Tuning a minibinder against a Roseibium flavin oxidoreductase

The target is a flavin oxidoreductase from Roseibium, or possibly one domain of it: MTANHPLKDLRKALGRFTTGICIAATRKPDGSPVGLTINSFNSVSLDPPLVLWSIAGHAMSAPVFSEAEGFAISVLGADQRQVADRFAGPGDRFAFDDWAFGDHGAPFIRRAIAVFECRTVFQYEGGDHTIHVGEVLKHWTRPGAPLIYMDGQYGRAYPAGKVAC

The starting binder is: MMTDEEIIEKEWEYLKSQGITEEEFLEFLRALVRASPDDDELLAAYADFLARQGLLGGFDPSVPYDDLIKAAREYLRRQ

Predicted structure:
């Protein structure tokens, strides 16, 4: 076993910061959907209502998001690990029925605990990623505990004093 | 349209640039092949690798499972 690569060490450190898990999705010019699992979603502003997320330039869908007018973010619940796996892996990600096109054209996950339908307002280069900032055009929530990601593992949130895993 | 060989080589070059060792990559491919008769197990193995390595949101192949597995088997055979 040799010393770890500097980027692997950095990713391990970044993984100490707990996040939720989301699906970022948009629509190609031909009308077909595209989406991927992310842990980079965050809020930016309340007025105007802005959110951000980032995508690696290596991702096959990166050009689609860069050319699209908008996107949707679906925040996954603790019981939606399978959806997180689906949008992280190979195959036809949209060959199931727990999604739909939103009012503003981007796909969303039907049973997500929060959905943000966004218009893209800024894109910034962030080294090997592109940062997308969207203005929230429509949002809604559903009851449910969030799917949690920390230390390269999925888990769920518990009240203070309980162990999450 | 990428060939099976091009798919695996592109993925390996990217993963190598992210600090994944050849042994880790071979174990990843072996896990995919071991799981392959079951699409749910295959998806879980793939997603688990990316999650454990901190690579969510950066690795987004759009290939059928059968093509991925065929490419993985061929790559492993040549090792």
């Amino acid at each position: 076993m040799t010393a770890n690569h500097p980027l692997k060490d950095l990713r391990k450190a970044l993984g100490r910061f707990t996040t939720g898990i989301c699906i970022a999705a948009t629509r190609k010019p031909d009308g077909s959907p595209v989406g991927l699992t992310i842990n980079s979603f965050n809020s930016v502003s309340l007025d105007p209502p802005l959110v951000l997320w980032s995508i690696a330039g290596h991702a096959m869908s990166a050009p689609v998001f860069s050319e699209a007018e908008g996107f949707a973010i679906s925040v996954l619940g603790a019981d939606q690990r399978q959806v997180a796996d689906r949008f992280a892996g190979p195959g036809d990600r949209f060959a199931f029925d727990d999604w739909a096109f939103g009012d503003h054209g981007a796909p969303f996950i039907r049973r997500a605990i929060a959905v943000f339908e966004c218009r893209t307002v800024f894109q910034y280069e962030g080294g090997d990623h592109t940062i997308h900032v969207g203005e929230v055009l429509k949002h809604w929530t559903r009851p449910g505990a969030p799917l949690i990601y920390m230390d390269g593992q999925y888990g769920r949130a518990y009240p203070a004093g309980k162990v999450a895993c | 349209m990428m060939t099976d060989e091009e798919i695996i080589e592109k993925e390996w070059e990217y993963l190598k640039s992210q600090g994944i060792t050849e042994e880790e990559f071979l174990e990843f491919l072996r896990a995919l092949v071991r799981a392959s008769p079951d699409d749910d197990e295959l998806l879980a193995a793939y997603a688990d690798f990316l999650a454990r390595q901190g690579l969510l949101g950066g690795f987004d192949p759009s290939v059928p499972y059968d093509d991925l597995i065929k490419a993985a088997r061929e790559y492993l055979r040549r090792q």

All structures and binding outcomes described here are computed, and none has been measured.

The first trial mutates the starting binder, which is the initial reference, with Ala47Leu in helix 3 and Leu68Phe in helix 4. Ala47 rests against target Asp85, while Leu68 only grazes target Pro90. The predicted outcome is a large loss of binding. No reliable complex emerges. Leucine may be too bulky beside target Asp85, but the two mutations cannot be judged separately.

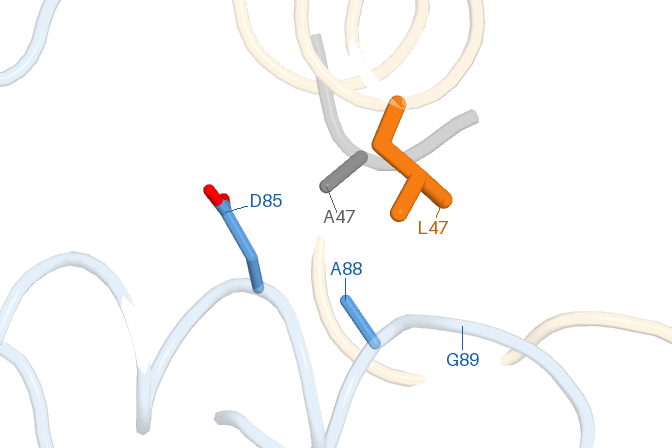
Ala47Leu beside target Asp85, Ala88 and Gly89, with the old side chain in gray, the new one in orange and target residues in blue. Each close-up shows one of several predicted models, with close polar atoms joined by dashes; the discussion ignores those that don't recur across predictions.

Lys10Gly removes a helix 1 side chain that has no lasting contact with the target. With this mutation, modelled binding comes out about equal to that of the reference. Glycine makes no lasting contact either, which probably explains the indifference, and Lys10 stays.

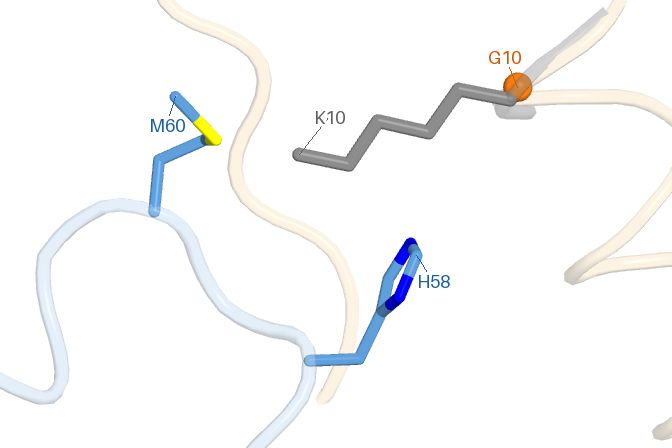
Lys10Gly, shown with target His58 and Met60.

The next trial combines Gly19Trp and Gly57Trp, both in loops, with Ala51Thr in helix 3. All three original residues form backbone hydrogen bonds: Gly19 with target Lys8, Gly57 with target Thr37 and Ala56, and Ala51 with target Tyr149. Ala51 also touches target Tyr154. Applied to the reference, the set is predicted to strongly disfavor binding, and no dependable pose remains. One plausible cause is that tryptophan cannot fit where glycine lets the chains approach closely.

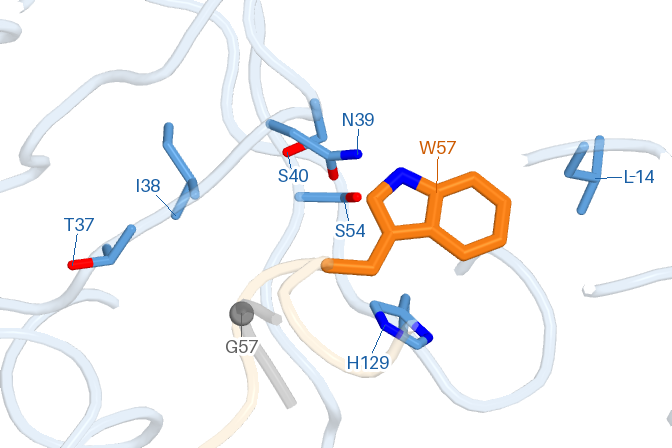
Gly57Trp among target Thr37, Ile38, Asn39 and His129.

Leu43Gln and Ala51Met both alter helix 3. Leu43 lies against target Asp85, Arg86 and Gly89, and Ala51 meets target Tyr149 and Tyr154. For this variant, the predicted affinity improves. Gln43 stays against target Asp85 and Arg86, while Met51 keeps the backbone hydrogen bond and packs against both tyrosines. A polar amide may suit the charged pair, and flexible methionine may cover the aromatic rings better than alanine, though neither effect is isolated. Both mutations enter the reference.

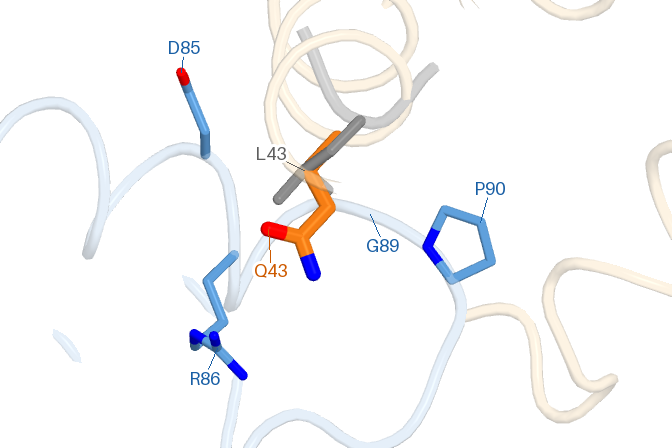
Leu43Gln beside target Asp85, Arg86, Gly89 and Pro90.

Tyr14Met replaces a helix 1 ring that leans on target His58. Scoring this mutation suggests much poorer binding, and the binder can no longer be placed with confidence. As the only change, it points to Tyr14 itself, whose flat ring probably matches histidine better than a flexible chain does.

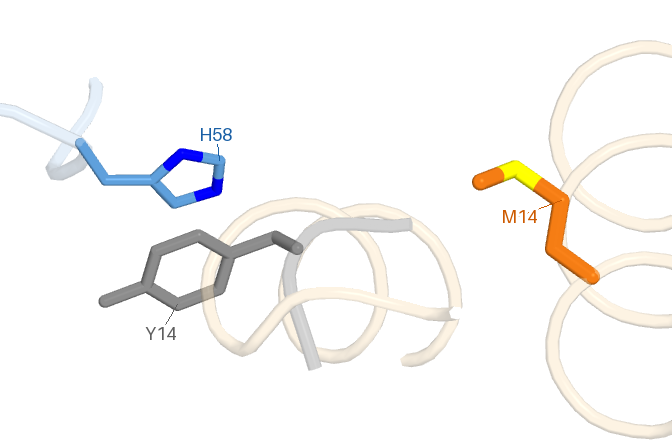
Tyr14Met near target His58, with the variant laid onto the reference pose.

Asp40Ser and Gln53Asp are tried together in helix 3. Asp40 just brushes target Gln82, whereas Gln53 has a backbone hydrogen bond to target Arg11. The computed outcome is a large loss of binding, with no trustworthy structure to inspect. An acid near target Lys8 and Arg11 might look attractive, but aspartate is short and a poor helix former, and it may disturb the backbone that makes the bond.

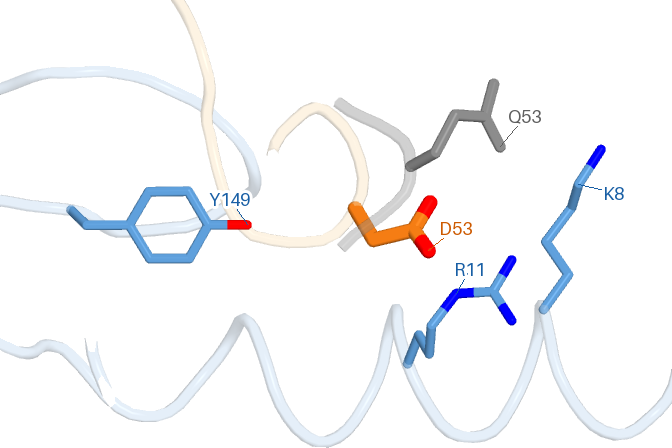
Gln53Asp near target Lys8, Arg11 and Tyr149, with the variant laid onto the reference pose.

Tyr14Ser puts a small polar residue in place of the ring that meets target His58. With serine, predicted binding comes out far weaker than for the reference, and the bound arrangement is uncertain. Apparently a hydroxyl group, like methionine's nonpolar chain, is no substitute for the ring.

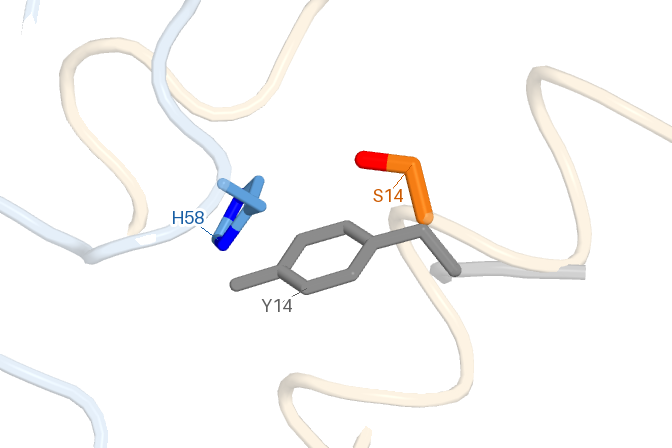
Tyr14Ser, shown with target His58.

The next trial pairs Ser17Ala in helix 1 with Met51Phe in helix 3. Ser17 lightly touches target His5 and Leu7, and Met51 covers target Tyr149 and Tyr154. Applied to the reference, the pair heavily disfavors modelled binding and yields no convincing complex. Rigid phenylalanine may fail to fit where alanine is small enough and methionine can bend, although Ser17Ala could also contribute.

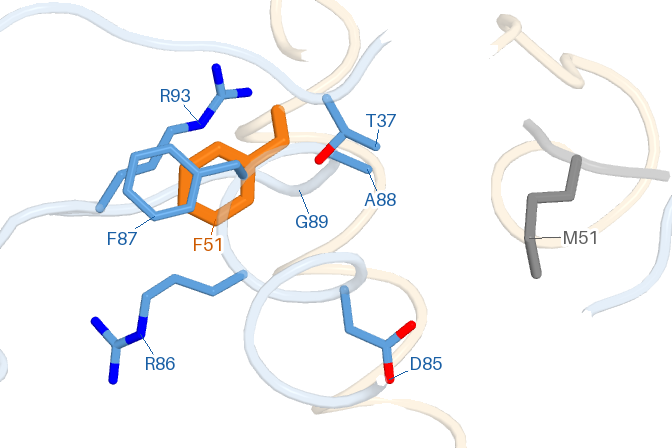
Met51Phe with target Thr37, Asp85, Phe87, Ala88 and Arg93, the variant laid onto the reference pose.

Tyr46Asn in helix 3 is combined with Gly58Glu and Pro61Thr in the following loop. Tyr46 lies over target Gly89 and Pro90, Gly58 skims target Ala56, His58 and Ala59, and Pro61 touches target Pro90. For this variant, the computed affinity improves. Asn46 still touches target Pro90 and hydrogen bonds to the backbone of target Ala88. Glu58 hydrogen bonds to target His129, and Thr61 pairs backbone to backbone with target Met60.

Other contacts shift too. Gln53 gains a hydrogen bond to target Lys8, Leu56 reaches target Tyr154, and Ser62 meets target His58, while the backbone bonds made by the binder's Met51 and Gly57 disappear. The new contacts seem to outweigh those losses, but no single mutation can claim the gain. All three pass into the reference.

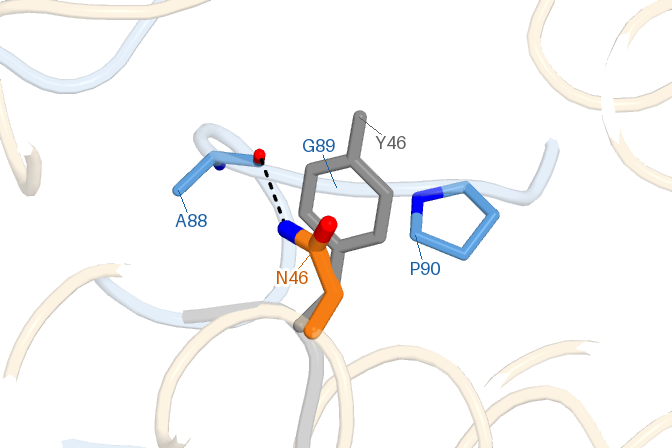
Tyr46Asn beside target Ala88, Gly89 and Pro90.

Gln18Met in helix 1 accompanies Asp60Tyr in the loop after helix 3. Gln18 has a backbone hydrogen bond to target Arg11, and Asp60 touches target Ala59 and forms a salt bridge with target Arg93. Scoring the pair suggests poorer binding. Met18 keeps the backbone bond and adds packing against target Arg11. Tyr60 still touches target Ala59 but has no charge for the salt bridge. That loss is a likely cause, although contacts with target Lys8, Pro90 and Tyr154 also lapse elsewhere.

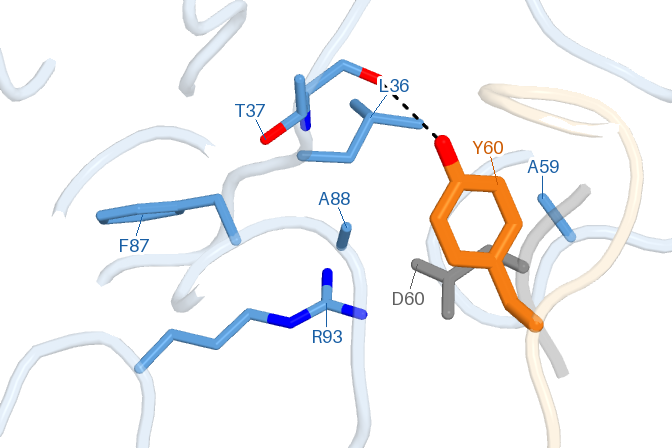
Asp60Tyr among target Leu36, Thr37, Ala59 and Arg93.

Ser62Ala changes a loop residue resting on target His58, and Ile69Val shortens a helix 4 residue that hardly reaches target Pro90. The expected outcome is a large loss of binding. Ala62 merely grazes target Met60, and Val69 has no stable contact. Phe59 also leaves target His58, and Thr61 loses its backbone bond to target Met60, suggesting that these small changes displace a stretch of the loop.

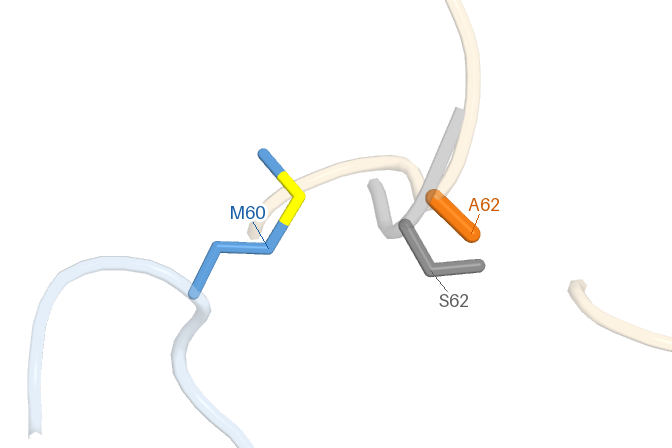
Ser62Ala near target Met60, with the reference binder laid onto the variant's pose.

Lys10Asn is tried with Tyr14Ser in helix 1. In the current reference, Lys10 brushes target His58 and Tyr14 lies against it. With both mutations, predicted binding comes out weaker than for the reference. Neither new residue holds a target contact, and helix 3 loses contacts with target Pro90, despite new hydrogen bonds elsewhere. A bound pose survives Tyr14Ser this time, perhaps supported by the remodelled loop, but the ring again appears to matter.

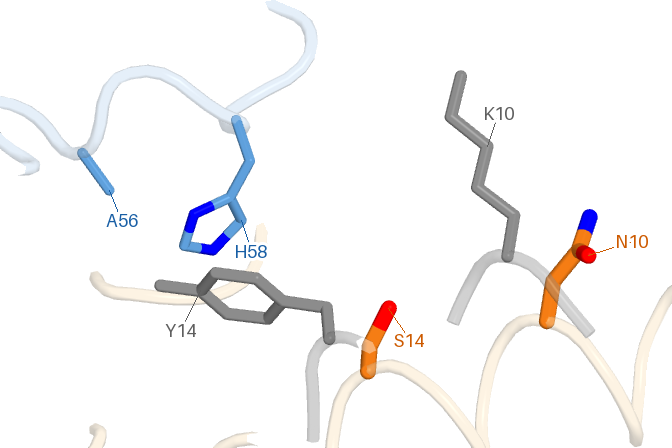
Tyr14Ser and Lys10Asn, shown with target Ala56 and His58.

Leu56Ile moves the branch point of a loop side chain that sits against target Tyr149 and Tyr154. Applied to the reference, it is predicted to disfavor binding. Ile56 touches target Thr37 instead of the tyrosines, and helix 3 loses contacts with target Pro90, although Met51 and Asp60 of the binder gain hydrogen bonds. Since leucine and isoleucine are the same size, shape is the likely explanation.

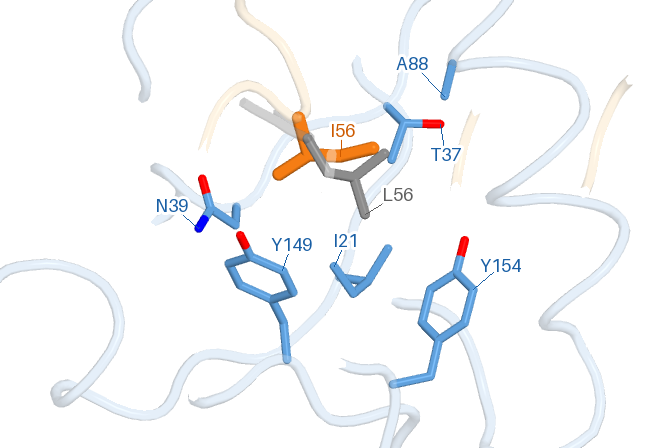
Leu56Ile among target Ile21, Thr37, Tyr149 and Tyr154.

Phe59Tyr adds a hydroxyl to a loop ring lying against target His58. For this variant, the modelled affinity improves. Tyr59 keeps the same contact and shows no new hydrogen bond to the target, so the contacts do not explain the gain. The mutation joins the reference.

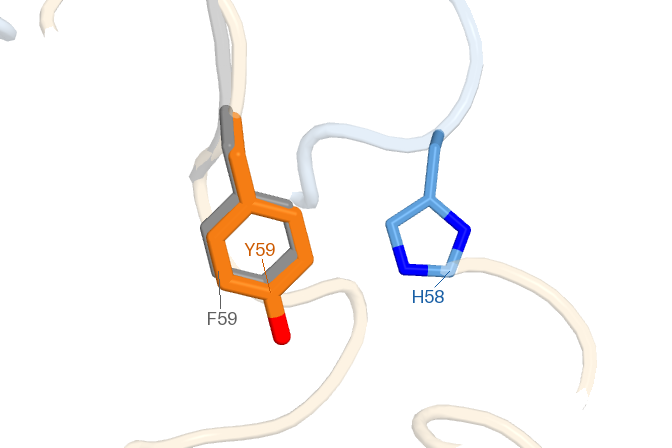
Phe59Tyr beside target His58.

Another trial combines Asn46Ser in helix 3, Gly54Ile in the adjoining loop and Tyr65Lys in helix 4. Asn46 and Tyr65 both hydrogen bond to the backbone of target Ala88 and touch target Pro90, and Tyr65 also covers target Gly89. Gly54 only skims target Arg11 and Tyr149. Scoring the three suggests far poorer binding, with no reliable pose. The grip around target Pro90 may be lost, or isoleucine may strain a turn that needs glycine.

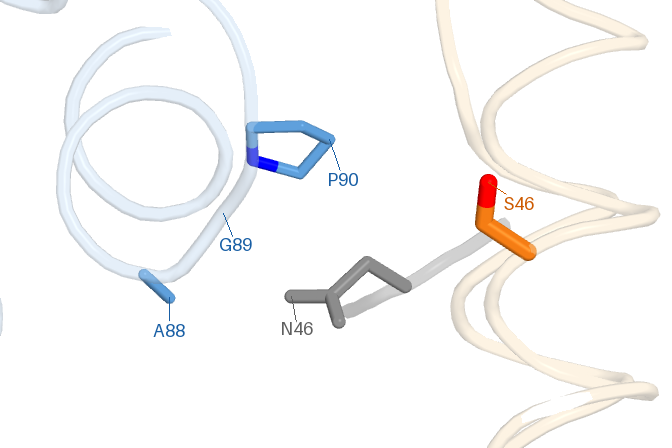
Asn46Ser near target Ala88, Gly89 and Pro90, with the variant laid onto the reference pose.

The best design overall carries Leu43Gln, Tyr46Asn, Ala51Met, Gly58Glu, Phe59Tyr and Pro61Thr. It is predicted to bind far better than the starting binder, through a confidently modelled interface.

Its sequence is: MMTDEEIIEKEWEYLKSQGITEEEFLEFLRALVRASPDDDELQAANADFLMRQGLLGEYDTSVPYDDLIKAAREYLRRQ

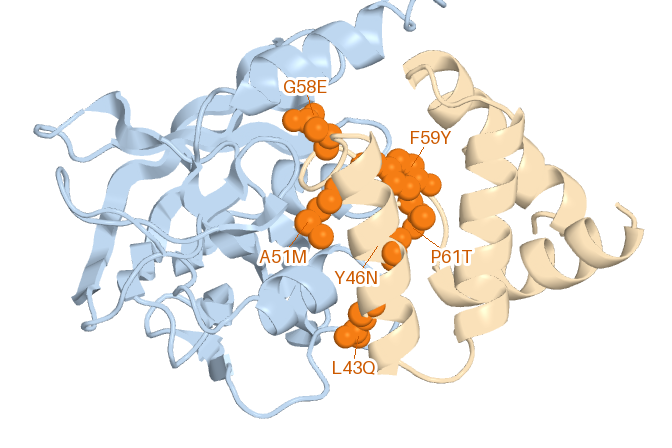
The final complex, with the target in pale blue, the binder in pale orange and side chains that differ from the start as orange spheres.

The predictions favor a binder that meets target His58 with aromatic rings, tyrosine at both 14 and 59, and covers target Tyr149 and Tyr154 with nonpolar methionine at 51 and leucine at 56. Along the target stretch from Asp85 to Pro90, they favor amides at binder positions 43 and 46, a small residue at 47 and tyrosine at 65. In the binder's long loop, they favor Glu58 facing target His129, Asp60 facing target Arg93, Thr61 beside target Met60 and Ser62 against target His58.

The preferences at binder positions 14, 56 and 59 rest on single mutations, while the others come from combinations and are less certain. The predictions argue most directly against removing the ring at 14 or substituting isoleucine at 56. More tentatively, they discourage bulky replacements for loop glycines 19, 54 and 57, phenylalanine at 51, aspartate at 53 and loss of the negative charge at 60.